# Tuning a nanobody against a Sel1 repeat protein

The target is a Sel1 repeat family protein from Spirochaetaceae, possibly a single domain of it: MVDNNKKKTIFNIIPEEGFIKIPKTGSVVVSSGDRVVLVRKANELMNKKDYNGAKRIYLAIEYSAGLIRLGDYYENNGNTLEALKMYKAAKAQAKLENISKKMADVLRVWLKS

The starting nanobody: QVQLQESGGGLVQAGGSLRLSCAASGSISNFFAMGWYRQAPGKLRELVAAIILQRLLIYADSVKGRFTISRDNAKNTVYLQMNSLKAEDTAVYYCNALLLTATSTYSYWGQGTQVTVSS

The two are predicted to dock like this:
Amino acid sequence: MVDNNKKKTIFNIIPEEGFIKIPKTGSVVVSSGDRVVLVRKANELMNKKDYNGAKRIYLAIEYSAGLIRLGDYYENNGNTLEALKMYKAAKAQAKLENISKKMADVLRVWLKS
Amino acid sequence: QVQLQESGGGLVQAGGSLRLSCAASGSISNFFAMGWYRQAPGKLRELVAAIILQRLLIYADSVKGRFTISRDNAKNTVYLQMNSLKAEDTAVYYCNALLLTATSTYSYWGQGTQVTVSS
Repeated sequence: MVDNNKKKTIFNIIPEEGFIKIPKTGSVVVSSGDRVVLVRKANELMNKKDYNGAKRIYLAIEYSAGLIRLGDYYENNGNTLEALKMYKAAKAQAKLENISKKMADVLRVWLKS
Repeated sequence: QVQLQESGGGLVQAGGSLRLSCAASGSISNFFAMGWYRQAPGKLRELVAAIILQRLLIYADSVKGRFTISRDNAKNTVYLQMNSLKAEDTAVYYCNALLLTATSTYSYWGQGTQVTVSS
């Protein structure tokens, strides 16, 4: 079968970066107690619609549920690229497959028109 | 709601160049895809060039090496640089953008700009 670069799947354009790189100057091993406090803070920021603040915390502590929640927010609001970044950082394989299938379906129709 | 406005079309001699602009009324950084279509009289509309997820560039075979698509997010504008123009490039050129949400796809079209290439 011919592997045609013109028909590359949408999966090949998913960014390799899954999250914002966080400087090590504030990076420490986070205890279970400190993690709980940070999760609560980030969830509060999400509730106040401070998505950038929440994102920084969720990425720093690698809180998958929070990153998925952000990904859903971005996807619902039409920011497909940020949604992809959040789902990749969360290692949310099912979410990545879903959004990638949707993108591929849309492109299949759009590129033929 | 997003409005797209094309400009830069006109009459040009074969071998010449034109640069088309598509100005959006809002931020273009969230669009899943933006691109250019063209339609010549009596022909079906065809894709010319597109930018997908701000990074994947796609060109029709007929324009590869001659046309370049680019964007300037600060100006909310997408460009089509058209070099080495040929008579068969004569068409109305339309800007198109796709916004993809969890539940819907929204397609936005400009009004079109005429490009005429004379021999």

The site is largely helical. The binder covers a hydrophobic patch formed by target M103, V106, L107 and W110, and reaches a more polar stretch from target E75 to T80. Its CDR2 loop also meets target I13, P15 and L81.

All structures and outcomes here are model predictions, untested by experiment. Each step mutates the best binder so far, called the template. Numbering runs sequentially along each chain and follows no antibody scheme.

## Step 1: Position 102

The mutation is A to V at position 102 in CDR3. The alanine rests against target E75 and N76, sharing a backbone hydrogen bond with E75. The predicted affinity with valine trails that of the template. Valine keeps both neighbours but loses the bond, perhaps because its branched side chain shifts the backbone.

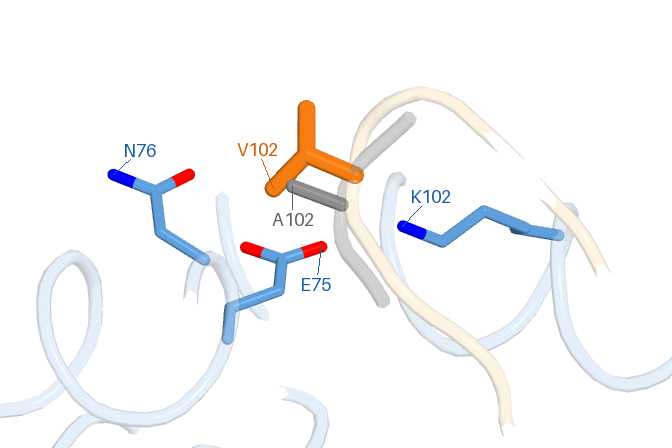
A to V at position 102, with the old side chain gray, the new one orange, and target E75, N76 and K102 blue. Dashes in these pictures mark polar contacts in a single prediction; the text goes by what most predictions agree on, which may be fewer bonds.

## Step 2: Positions 32, 33, 50 and 58

This step combines F to E at position 32, A to I at 33, A to W at 50 and I to V at 58. Binder F32 lies against target M103, V106 and L107, both alanines meet target W110, and binder I58 grazes target L111. Think of this set as a large downgrade to predicted binding. No reliable complex emerges. Burying a charge and crowding target W110 are both plausible causes.

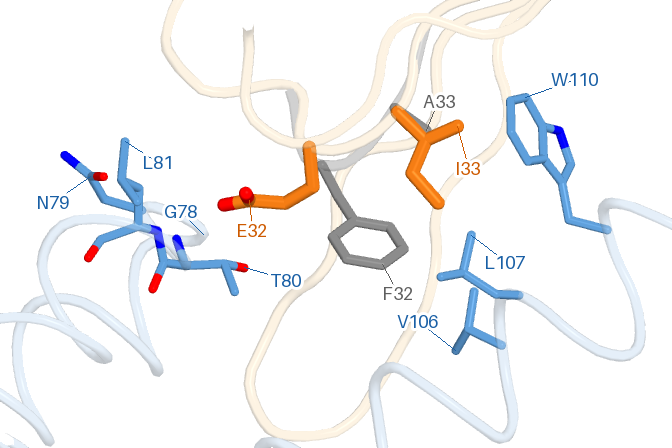
F to E at position 32 and A to I at 33, overlaid on the template's pose near target T80, V106, L107 and W110.

## Step 3: Position 50

A to M at position 50 lengthens a CDR2 side chain facing target W110. The model flags this as probably indistinguishable from the template, which stays. Methionine still meets the tryptophan, but binder Y37 loses contacts with it, so the added bulk may simply displace a neighbour.

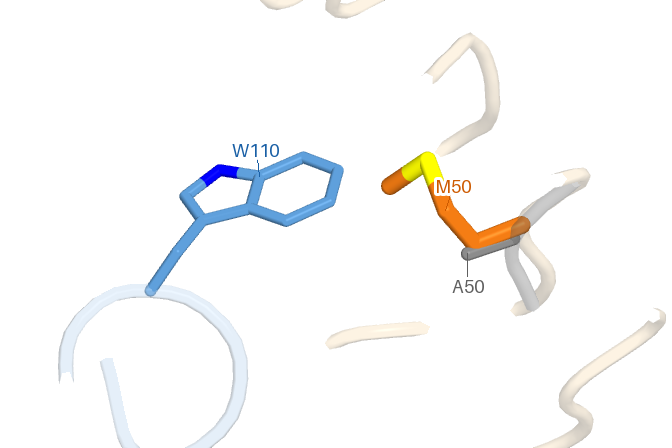
A to M at position 50, beside target W110.

## Step 4: Positions 30 and 99

N to L at position 30 accompanies L to H at 99. Binder N30 hydrogen-bonds to target N79, and binder L99 touches target G78. Following these mutations, modelled binding is essentially unaltered, and neither is kept. Position 30 loses its hydrogen bond while the histidine gains one to the backbone of target G78, possibly an even trade.

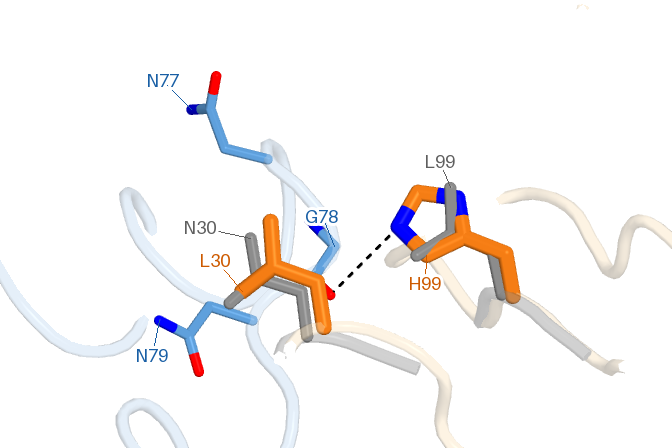
N to L at position 30 and L to H at 99, with target N77, G78 and N79.

## Step 5: Position 56

L to A at position 56 trims a CDR2 residue that leans on target I13. Swapped into the template, it does not appreciably alter predicted binding and is not adopted. Alanine makes no lasting contact, suggesting that the leucine contributes little.

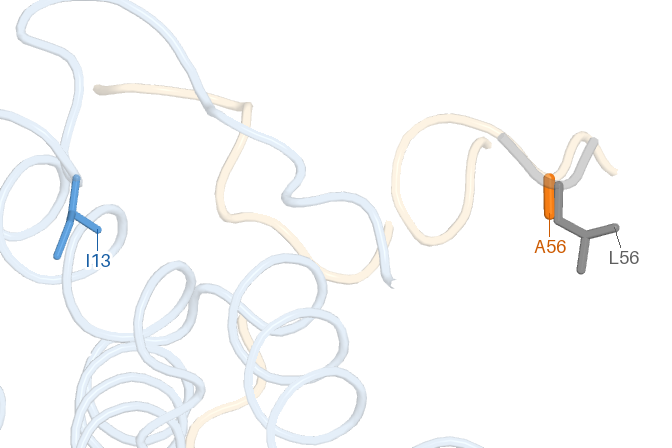
L to A at position 56, with target I13.

## Step 6: Positions 50, 55, 56 and 102

The mutations are A to V at position 50, R to P at 55, L to I at 56 and A to V at 102. The first three original residues touch target W110, P15 and I13 respectively, and the last meets target E75 and N76. The computed affinity falls far below the template's. The binder cannot be placed with confidence. Valine at 102 is already unfavorable alone, and proline may also distort CDR2.

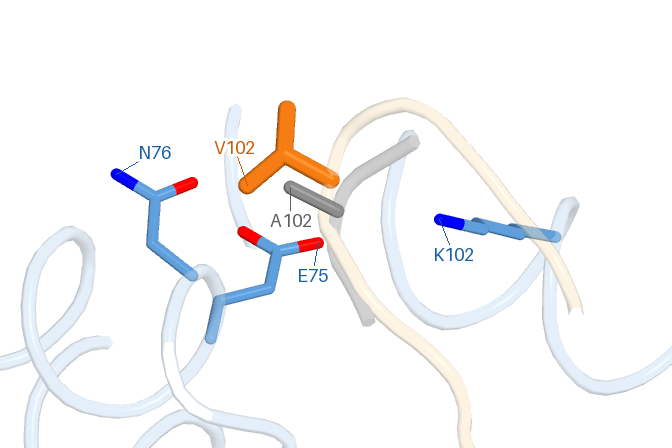
A to V at position 102, with target E75, N76 and K102.

## Step 7: Positions 32 and 98

F to A at position 32 and L to I at 98 alter residues covering the target's hydrophobic patch, the leucine at target W110. Think of the pair as a major setback for expected binding. The binding geometry is uncertain. Removing the ring could leave a cavity, though the isoleucine may share the blame.

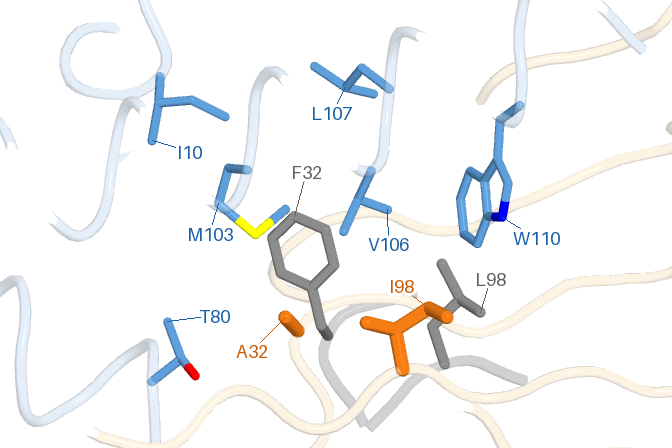
F to A at position 32 and L to I at 98, with target M103, V106, L107 and W110.

## Step 8: Position 32

F to L at position 32 replaces the CDR1 ring lying on target M103, V106 and L107. The model flags it as probably tighter, and it becomes the template. Leucine keeps target M103 and L107, while binder L53 now reaches target M103 and binder R45 hydrogen-bonds to the backbone of target S113. Some other contacts lapse, but a smaller hydrophobic residue may let the surfaces settle together better.

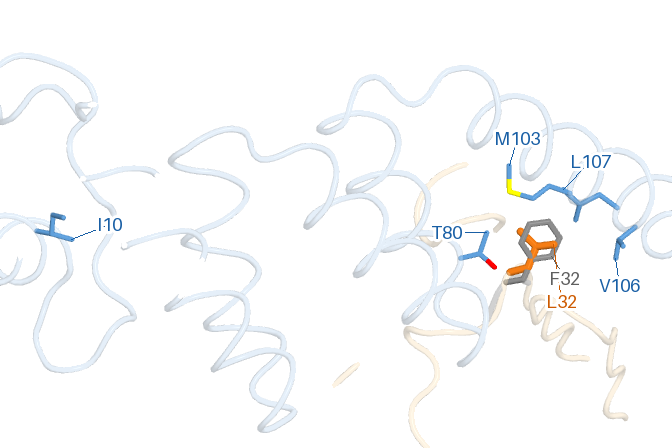
F to L at position 32, with target T80, M103, V106 and L107.

## Step 9: Position 105

T to L at position 105 enlarges a CDR3 residue that only brushes target V106. Following this mutation, predicted binding is sharply reduced. No dependable arrangement is found; there may be too little room for leucine.

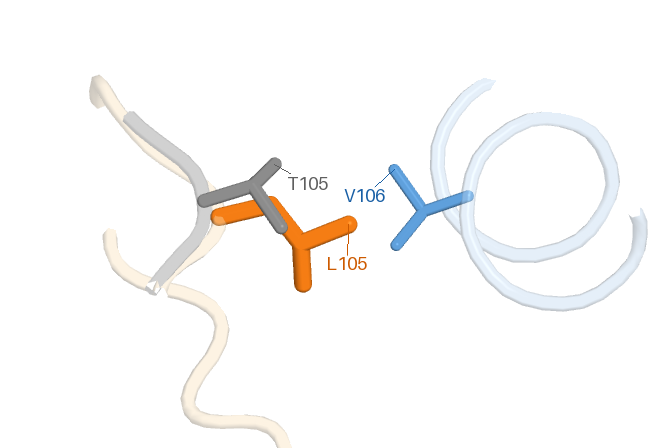
T to L at position 105, overlaid on the template's pose beside target V106.

## Step 10: Position 100

The mutation is L to Q at position 100. This leucine nestles against target K102 and M103, and its backbone hydrogen-bonds to target T80. Swapped into the template, glutamine severely impairs modelled binding. Its contacts are unresolved, but a polar amide probably suits methionine and the hydrocarbon stem of lysine poorly.

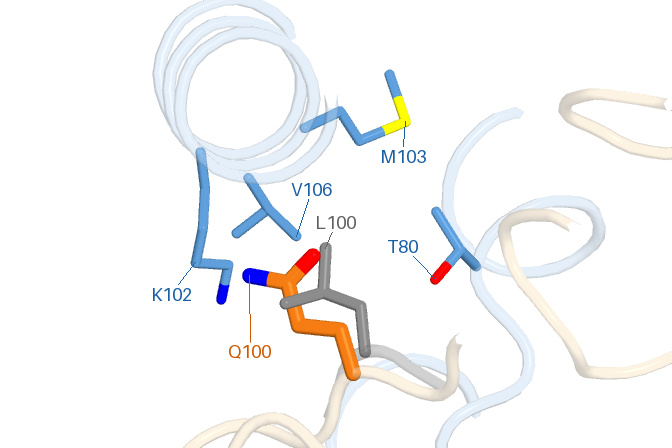
L to Q at position 100, overlaid on the template's pose near target T80, K102, M103 and V106.

## Step 11: Positions 99 and 100

L to M at position 99 joins L to E at 100. The first leucine touches target G78, the second target K102 and M103. The predicted affinity trails the template's by a wide margin. No convincing complex forms. Given step 10, a charge at position 100 is the likelier culprit.

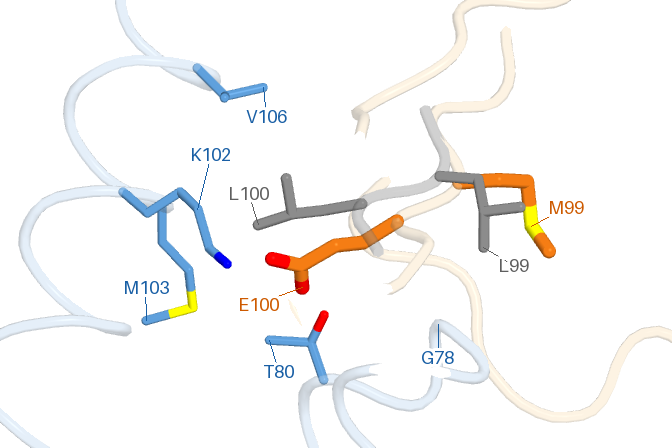
L to M at position 99 and L to E at 100, overlaid on the template's pose near target G78, K102 and M103.

## Step 12: Positions 32, 33, 55 and 100

This step makes L to F at position 32, A to V at 33, R to S at 55 and L to A at 100. Binder L32, A33 and L100 cover the hydrophobic patch, while binder R55 now sits near target K85, another positive charge. Think of the combination as a steep downgrade to computed binding. Phenylalanine and valine still meet the patch, but serine has no steady partner and alanine loses target K102 and M103. That loss, plus undoing step 8, plausibly explains the drop.

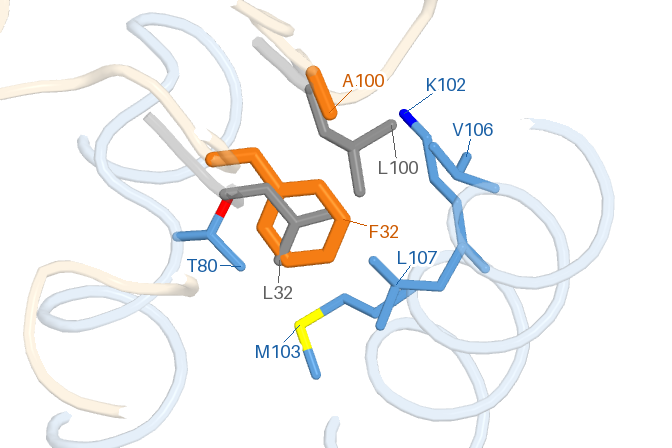
L to A at position 100 and L to F at 32, with target K102, M103, V106 and L107.

## Step 13: Position 35

G to R at position 35 replaces a glycine that just reaches target W110. The model flags this as probably far looser than the template. The binder's placement becomes unreliable, likely because a long, charged side chain cannot fit beside the tryptophan.

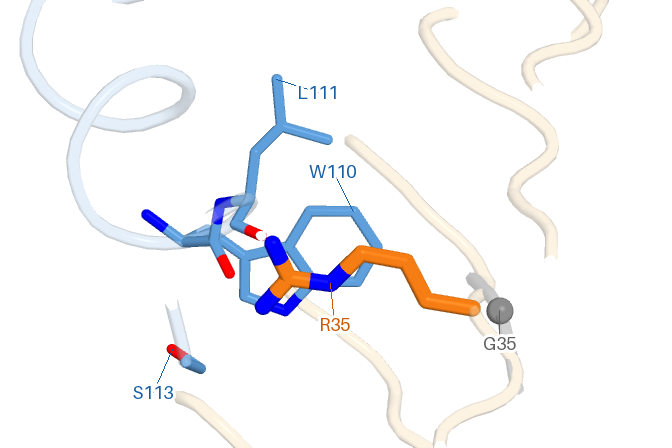
G to R at position 35, overlaid on the template's pose near target W110, L111 and S113.

## Step 14: Positions 55 and 105

R to Q at position 55 comes with T to S at 105. The arginine lies near target K85, and the threonine skims target V106. Following these mutations, predicted binding is enhanced, and both enter the template. Glutamine rests on target F19, serine settles against target V106, and binder Q54 gains target L81. Relief of charge repulsion and a closer fit at 105 could each contribute.

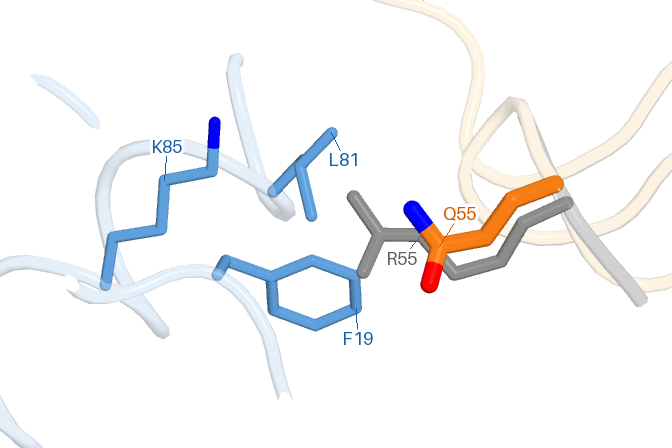
R to Q at position 55, with target F19, L81 and K85.

## Step 15: Positions 32, 55, 103 and 105

The mutations are L to F at position 32, Q to E at 55, T to S at 103 and S to T at 105. Binder L32 and S105 touch the hydrophobic patch, binder Q55 meets target F19, and binder T103 has no stable partner. Swapped into the template, the set greatly impairs expected binding. Phenylalanine still covers the patch, but glutamate leaves target F19 without pairing with target K85, and threonine hardly reaches target V106. Reversing earlier gains probably accounts for much of this.

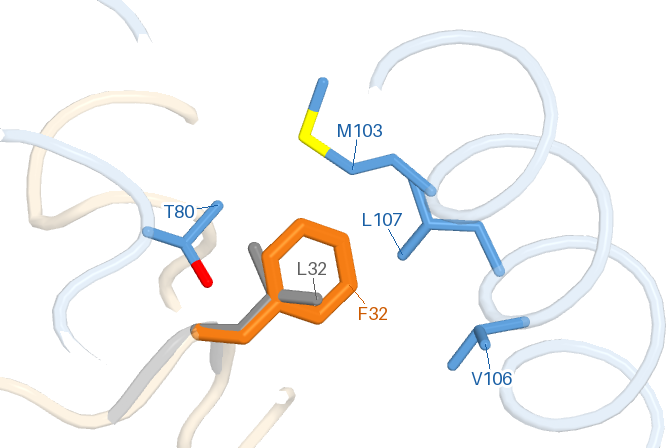
L to F at position 32, with the template overlaid on the new pose near target T80, M103, V106 and L107.

## Step 16: Positions 30, 32, 100 and 101

Here N to T at position 30 joins L to M at 32, L to I at 100 and T to D at 101. The asparagine bonds to target N79, both leucines contact target M103, and the threonine grazes target E75 and nearby residues. The modelled affinity lags far behind the template's. There is no trustworthy structure to inspect. Altered hydrophobic shapes, or repulsion between aspartate and target E75, could be responsible.

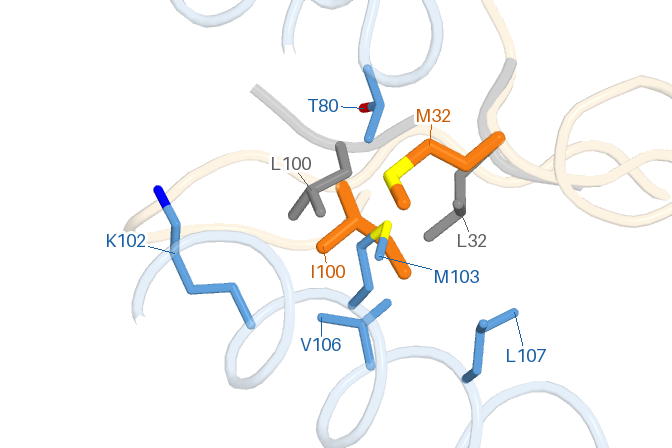
L to I at position 100 and L to M at 32, overlaid on the template's pose near target K102, M103, V106 and L107.

## Step 17: Positions 29, 99, 103 and 107

This step makes S to N at position 29, L to R at 99, T to S at 103 and S to N at 107. Binder L99 sits against target G78, binder S29 and S107 lightly touch target N79 and W110 respectively, and binder T103 has no steady contact. Think of the set as an upgrade to predicted binding; all four are kept.

Arginine hydrogen-bonds to the backbone of target N77, while the other three make glancing contact at most. Binder Q54 takes over from binder N30 in bonding to target N79, and backbone bonds to target T80 and E75 disappear. Arginine may suit this polar stretch, but its effect is not isolated.

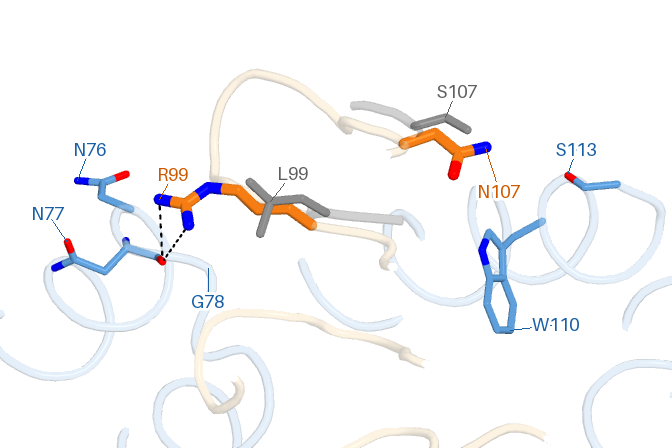
L to R at position 99 and S to N at 107, with target N77, G78, W110 and S113.

## What this target wants

The best design, from step 17, is predicted to bind far better than the start: QVQLQESGGGLVQAGGSLRLSCAASGSINNFLAMGWYRQAPGKLRELVAAIILQQLLIYADSVKGRFTISRDNAKNTVYLQMNSLKAEDTAVYYCNALRLTASSSYNYWGQGTQVTVSS

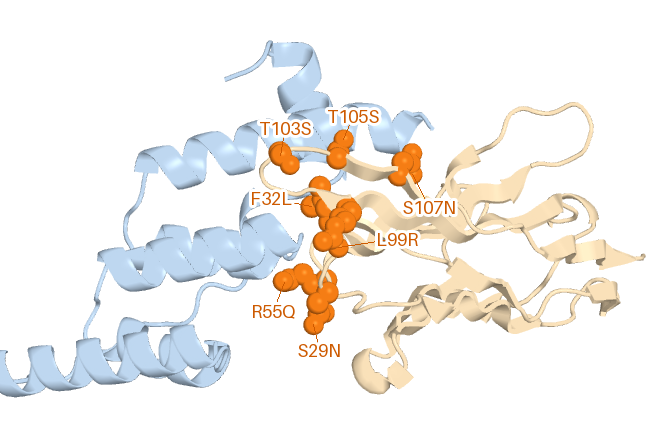
The final complex, with the target pale blue, the binder pale orange, and side chains that differ from the start as orange spheres.

The predictions favor leucine at binder positions 32 and 100, against the helix bearing target M103. Leucine outperforms phenylalanine at 32, and every variant replacing L100 fares much worse, though only glutamine is tried alone. Binder I52, L53 and L98 extend this hydrophobic surface. Around target W110, the models retain small binder residues at 33, 35 and 50, with hydrogen bonds from binder Y37 and N96.

At the edges, the predictions favor neutral glutamine at binder position 55, arginine at 99 and a small serine at 105, although each arrives alongside other mutations. They argue against bulk at 35 or 105, a polar residue at 100 and valine at 102.